The target is an SCP2 sterol-binding domain-containing protein from an unclassified Aureispira.

Target sequence (possibly a single domain): MTAKEFILGFPDRINPESLEGKGDTCFHFKISGDGGGEFTAVIKGNEFSVVEGLENEAKCVITTSDKVLMAIINREQNPMTAVMFGKLKISNLNEMTKFAKPLGLM

Starting nanobody, numbered sequentially: EVQLVESGGGLVQPGGSLRLSCAASDYTVSKLPMGWYRQAPGKGREFVAAISRGGSTLYADSVKGRFTISRDNSKNTVYLQMNSLRAEDTAVYYCAADPDRDSPDYYWGQGTQVTVSS

Modelled complex:
Amino acid sequence: MTAKEFILGFPDRINPESLEGKGDTCFHFKISGDGGGEFTAVIKGNEFSVVEGLENEAKCVITTSDKVLMAIINREQNPMTAVMFGKLKISNLNEMTKFAKPLGLM
Amino acid sequence: EVQLVESGGGLVQPGGSLRLSCAASDYTVSKLPMGWYRQAPGKGREFVAAISRGGSTLYADSVKGRFTISRDNSKNTVYLQMNSLRAEDTAVYYCAADPDRDSPDYYWGQGTQVTVSS
């Protein structure tokens, strides 16, 4: 599964109840490599949508490579080590912490 | 070509200490993000400790307070000080260096055996 396929599939994997009480938010994903791309994920109410491209104003920007993202998802790369080593950049750690588990990143 | 050479492993009793060394082939390699991983018989390789380019450190919960990673750039060497060793720390310990932020692949050393036994 490519990083693009994984990100575009967020709406199908997210349990809407996991989003309750967390508020509205917008993430940008900037994923380098052949299996990557740029994506916007919007959480509004209990609805979660993803589109290709960078739209809206994001509260949190996630920057990484396709290979690093999939290694984190597959439990082959420790995400905290990836941040420390510069393999994964997170512009808003508080927002990421709130949504990490619903997004499958932690 | 990157070369990492671990040393300092051995047999030690529970509660004892060992210091592992990882010598890097040159100063460019010694400035990379580096870490220690371990693999017990029949298990996968697991994270132990890491040190960033800037000297920040991260530890696995199982070793916090007992293990310390450090770097000596003048010697192109990263260390793992292991105190209060337990039987569950028995493993082959590998040094790793991270050459490429866009890849999950690391350079690996050959490993050094640590055995904690009565």
């Amino acid at each position: 599964m490519t990083a693009k396929e994984f990100i575009l599939g967020f709406p199908d994997r997210i349990n809407p109840e996991s989003l309750e009480g967390k508020g509205d938010t917008c993430f940008h994903f900037k994923i380098s490599g052949d299996g990557g791309g740029e994506f916007t994920a919007v959480i509004k109410g209990n609805e979660f949508s993803v589109v290709e491209g960078l739209e809206n104003e994001a509260k949190c920007v996630i920057t990484t490579s396709d290979k690093v993202l999939m290694a984190i998802i597959n439990r082959e790369q420790n995400p905290m080590t990836a941040v420390m080593f510069g393999k994964l950049k997170i512009s808003n750690l508080n927002e990421m912490t709130k949504f990490a588990k619903p997004l499958g990143l932690m | 070509e990157v070369q990492l050479v671990e040393s300092g492993g051995g047999l030690v009793q529970p509660g004892g200490s060992l210091r592992l060394s990882c010598a890097a082939s040159d100063y460019t390699v010694s400035k990379l993000p580096m870490g220690w991983y371990r693999q017990a018989p029949g298990k996968g390789r697991e994270f132990v400790a890491a040190i960033s380019r800037g000297g920040s450190t991260l530890y696995a919960d199982s070793v916090k307070g007992r293990f310390t990673i450090s770097r000596d750039n003048s010697k192109n060497t990263v260390y793992l000080q292991m105190n209060s060793l337990r039987a569950e720390d028995t493993a082959v310990y590998y040094c790793a260096a991270d050459p490429d932020r866009d890849s999950p692949d690391y350079y690996w050393g050959q490993g050094t055996q640590v055995t904690v036994s009565s």

None of these nanobodies was made or assayed, so every structure and outcome below is a computed prediction.

Trial 1, G35E, ranked higher than the starting design and became the reference. Gly35 in CDR1 had made no lasting contact, whereas glutamate lay against the target's helical Thr81 and Phe85, probably filling empty space. The binder's Phe47 also reached Thr81 and its Pro104 reached Val68, although its Asp100 lost a backbone hydrogen bond to Lys87.

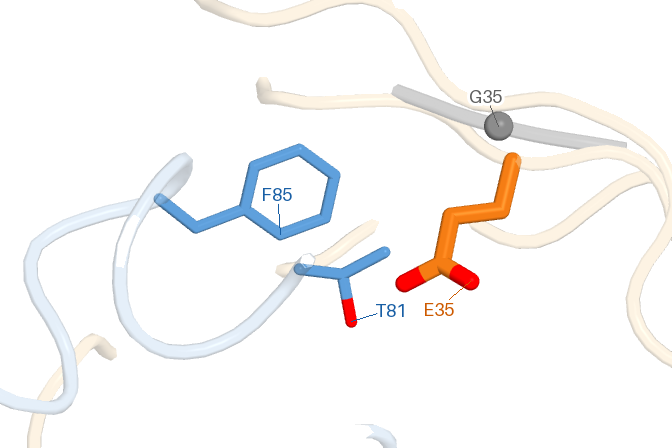
G35E beside Thr81 and Phe85, with the old side chain gray, the new one orange and target residues blue. In every panel, a dashed line is a polar contact in that particular model; a bond that most other predictions lack is treated as absent in the text.

Trial 2, R101Y, scored far below the reference. Arg101 in CDR3 had sat near the target's Lys89, so removing its positive charge might have relieved repulsion. The tyrosine variant could not be placed reliably, however; perhaps a rigid ring fitted poorly where a flexible chain had been.

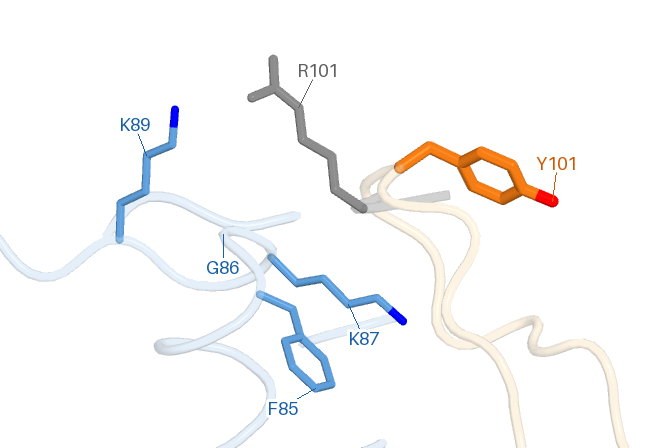
R101Y with target residues Phe85, Gly86, Lys87 and Lys89.

In trial 3, E35G/Y106L was inferior by the score. It removed the glutamate's contacts with the target's Thr81 and Phe85, along with the CDR3 tyrosine that hydrogen-bonded to Gln77. The binding pose became uncertain. Undoing the earlier gain plausibly contributed, but the two effects were not separated.

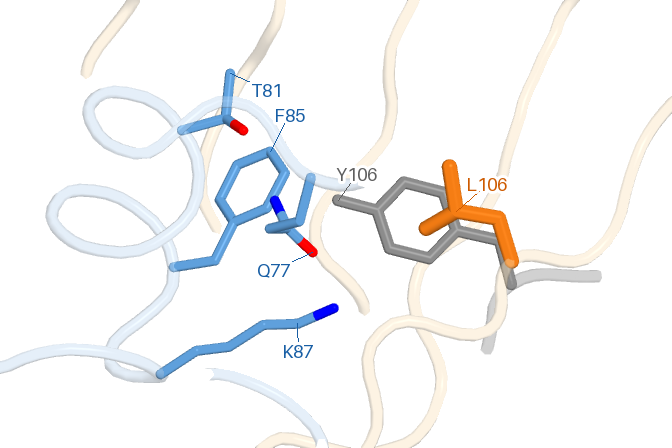
Y106L with target residues Gln77, Thr81, Phe85 and Lys87.

Trial 4, L58F, ranked far lower. Leu58 in CDR2 had rested against the target's Met80 and Met84, and phenylalanine left no dependable model of the complex. Both side chains are hydrophobic, so the likely problem was the ring's size or flat shape.

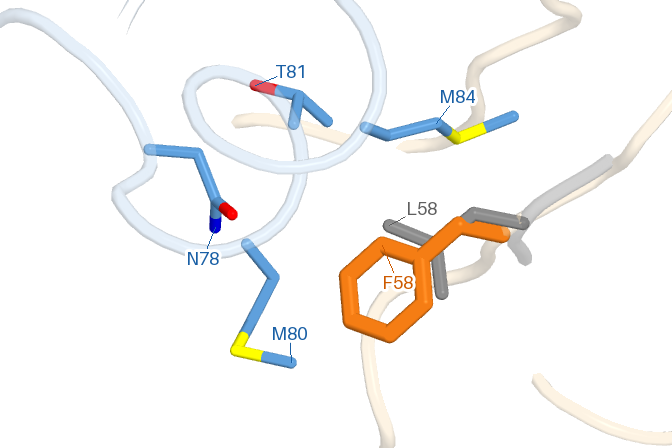
L58F with target residues Asn78, Met80, Thr81 and Met84.

Trial 5, S52D/R101K, scored above the reference, and both mutations were kept. Asp52 in CDR2 touched the target's Met84 and Phe85, as serine had. Lys101 only grazed Val68, Phe85, Gly86 and Lys87, without arginine's close approach to Lys89, and the binder's Tyr106 gained contact with Phe85. Reduced repulsion may have helped, but neither mutation was tried alone.

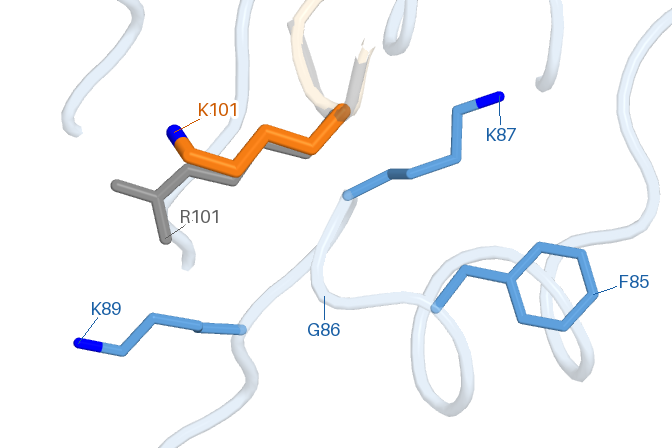
R101K with target residues Phe85, Gly86, Lys87 and Lys89.

Trial 6, D98S, was superior by the score and was carried forward. Asp98 in CDR3 had touched the target's Phe85 and formed a salt bridge with Lys87. Serine kept the Phe85 contact and hydrogen-bonded to the lysine instead. Burying a charge beside an aromatic ring is costly, so a small neutral side chain may have suited this spot better.

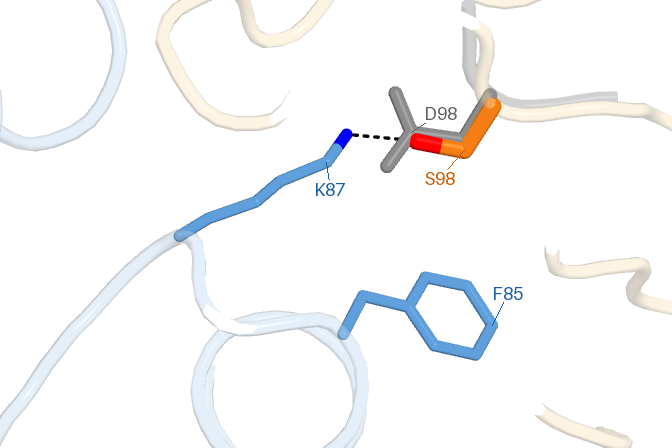
D98S with target residues Phe85 and Lys87.

In trial 7, S56I/L58F scored far below the reference. Within CDR2, Ser56 had only brushed the target's Met84, while Leu58 had contacted Met80 and Met84. No trustworthy pose emerged for the variant. L58F had already done comparable damage alone, so this said little about isoleucine at 56.

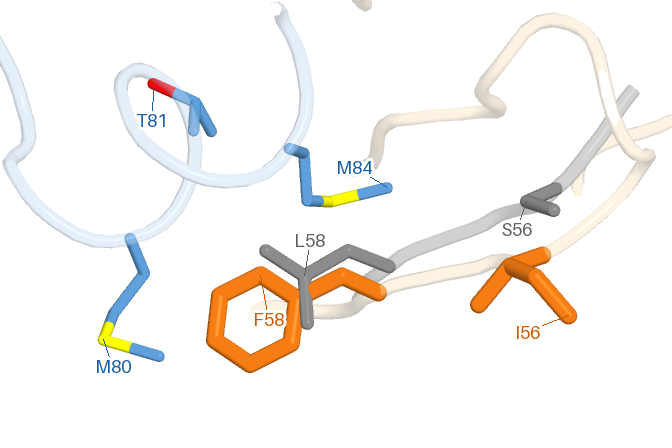
S56I/L58F with target residues Met80, Thr81 and Met84.

Trial 8, M34L/Y106S, ranked about level with the reference and was not adopted. Leu34 in CDR1 was as marginal to the target's Phe85 as methionine had been. Ser106 gave up the tyrosine's hydrogen bond to Gln77 and its contact with Phe85. Those interactions were apparently dispensable, unless Leu34 compensated.

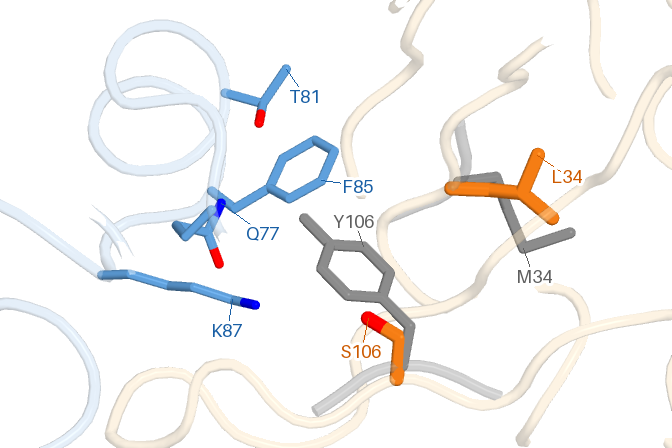
M34L/Y106S with target residues Gln77, Thr81, Phe85 and Lys87.

Trial 9, P33G/P104F, was far inferior by the score. Pro33 in CDR1 had leaned on the target's Phe85, and Pro104 in CDR3 on the helix bearing Lys67, Val68 and Ala71. The variant had no well-defined pose. Proline restrains the backbone, so either loop may have loosened, and the blame could not be divided.

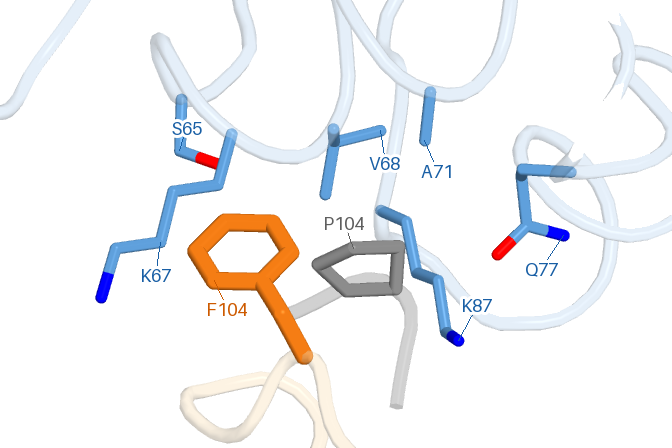
P104F, with the variant laid onto the earlier design's pose, beside target residues Ser65, Lys67, Val68, Ala71, Gln77 and Lys87.

Trial 10, P33Y, ranked far lower. Tyrosine could in principle stack on the target's Phe85, which proline had contacted, but the complex was no longer modelled convincingly. The position probably needed proline's compactness, its rigidity or both.

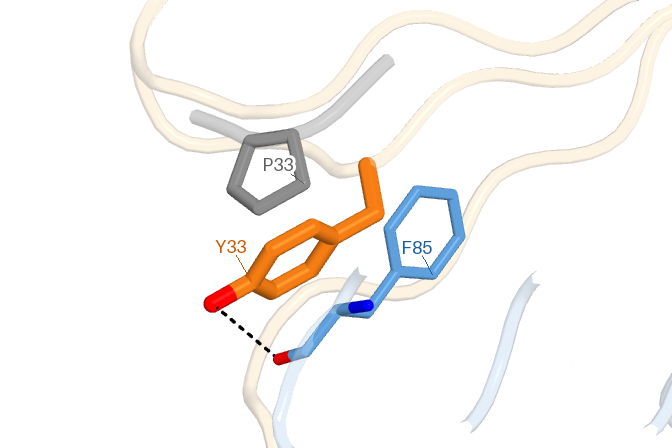
P33Y with target residue Phe85.

Trial 11, M34Y, scored above the reference and replaced it. Tyr34, like the methionine before it, made only glancing contact with the target's Phe85, so the contacts did not explain the gain. This position usually points into a nanobody's core, and it may have helped by supporting CDR1.

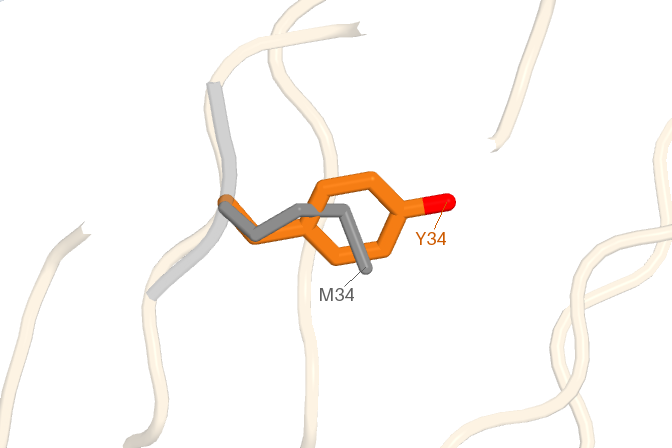
M34Y, with no target residue close enough to be drawn.

In trial 12, S103D ranked lower. Asp103 in CDR3 retained serine's backbone hydrogen bond to the target's Lys87 and added a salt bridge with Lys67. Exposed salt bridges often contribute little, and this one may not have repaid the cost of another charge in an already acidic loop.

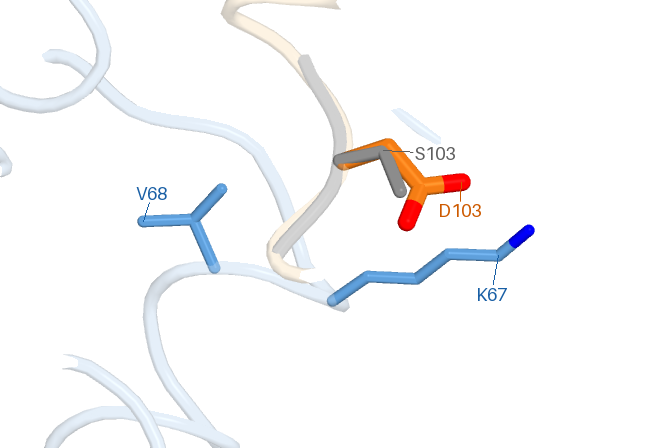
S103D with target residues Lys67 and Val68.

Trial 13, D105S, was inferior by the score. Both aspartate and serine at this CDR3 position merely skimmed the target's Lys87, leaving no clear explanation in the contacts. Aspartate may have helped shape the loop or attracted the lysine from a distance.

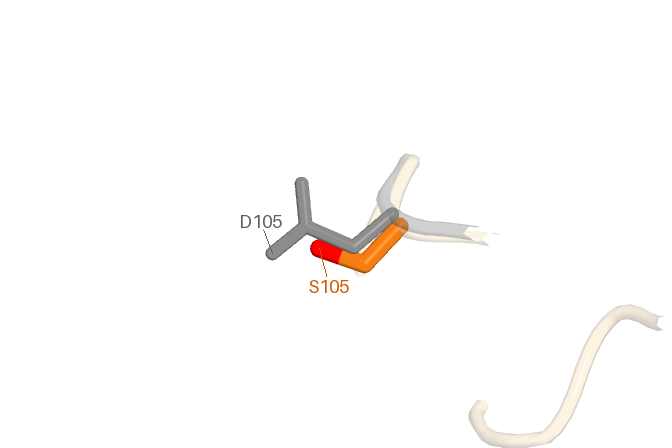
D105S, with no target residue near enough to be shown.

Trial 14, P104D, scored far below the reference. Of proline's partners on the target, aspartate kept Lys67 but lost Val68 and Ala71, and it came close to the negatively charged Glu76. The binder's Tyr106 also left Phe85 and settled against Gln77. Lost nonpolar contact and charge repulsion probably both mattered.

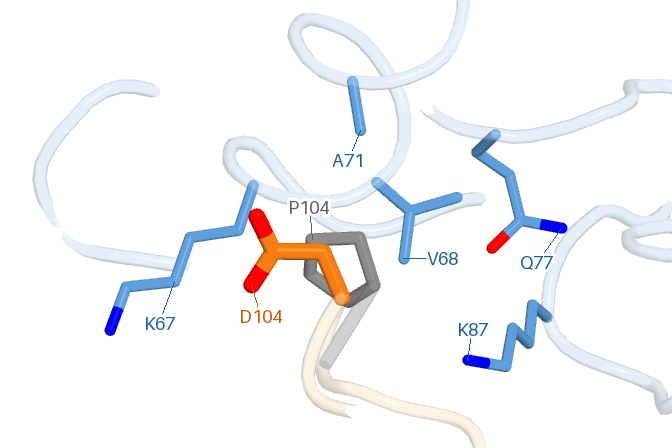
P104D with target residues Lys67, Val68, Ala71, Gln77 and Lys87.

In trial 15, K101S/P104F ranked far lower. In the reference, Lys101 lay along the target's Lys87 and Pro104 met Lys67, Val68 and Ala71; the variant's placement was unreliable. Every replacement of Pro104 so far had accompanied a large drop, which cast suspicion on P104F without clearing K101S.

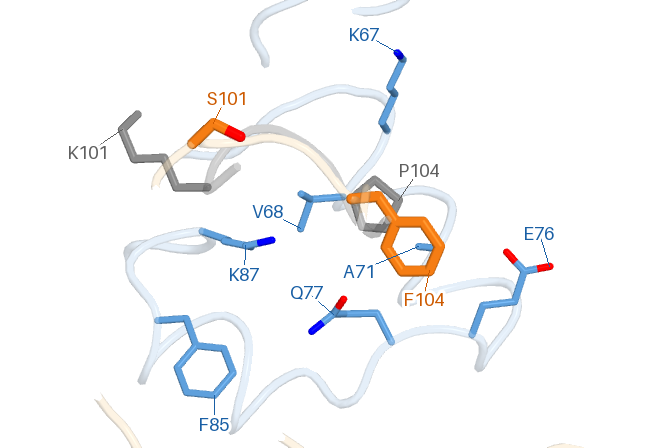
K101S/P104F with target residues Lys67, Val68, Ala71, Glu76, Gln77, Phe85 and Lys87.

Trial 16, P104L, was far inferior by the score. Leucine still touched the target's Lys67, Val68 and Ala71, yet the binder's Asp102 lost its backbone hydrogen bond to Ser65, and Tyr106 lost contact with Phe85. Hydrophobicity alone was therefore not enough, which suggested that proline also held CDR3 in shape.

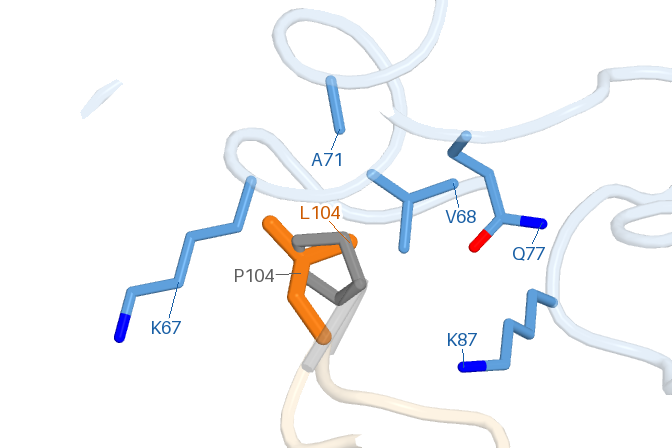
P104L with target residues Lys67, Val68, Ala71, Gln77 and Lys87.

Trial 17, A50W, scored far below the reference. Ala50 in CDR2 had sat against the target's Met84 and Phe85, and with tryptophan no credible pose was found. A space suited to a methyl group probably could not take an indole ring.

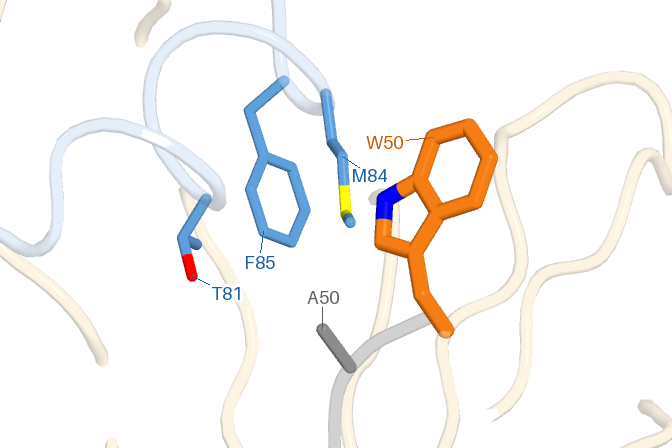
A50W with target residues Thr81, Met84 and Phe85.

The best design overall came from trial 11 and carried M34Y/G35E/S52D/D98S/R101K. It ranked far higher than the start, and its interface was predicted with confidence.

Final nanobody sequence: EVQLVESGGGLVQPGGSLRLSCAASDYTVSKLPYEWYRQAPGKGREFVAAIDRGGSTLYADSVKGRFTISRDNSKNTVYLQMNSLRAEDTAVYYCAASPDKDSPDYYWGQGTQVTVSS

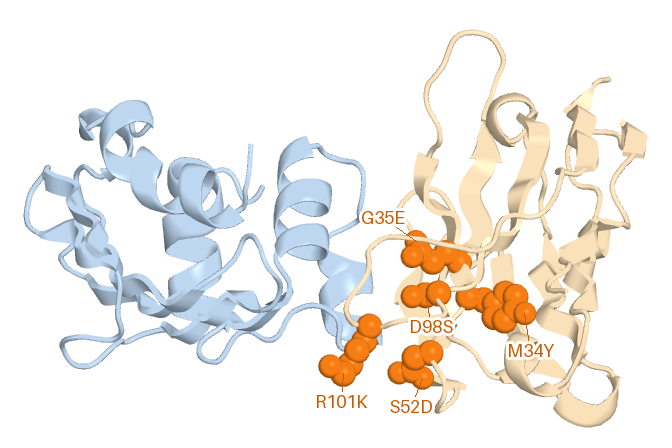
The final complex, with the target pale blue, the binder pale orange and side chains that differ from the start as orange spheres.

The predictions favored a close fit around the target's Met80, Thr81, Met84 and Phe85. On the binder, that meant compact Pro33 and Ala50 against Phe85 and aliphatic Leu58 against the methionines. Glu35 reached Phe85 and, in the final model, hydrogen-bonded to Thr81, which framework Phe47 also touched. Asp52 bordered Met84 and Phe85, though its own contribution was never isolated, and Tyr34 seemed to help indirectly.

In CDR3, the models favored small, neutral Ser98 and Ser103, which hydrogen-bonded to the target's Lys87, the latter through the backbone. Flexible Lys101 lay beside that lysine, Asp102 made a backbone hydrogen bond to Ser65, and aspartate was preferred to serine at 105. Position 104 called for proline against the target's Lys67, Val68 and Ala71, whereas Tyr106 appeared more negotiable.

The changes to avoid, by these predictions, were aromatic side chains at binder positions 33, 50, 58 and 101, replacement of Pro104, and aspartate at 98 or 103, where serine ranked higher despite offering no salt bridge.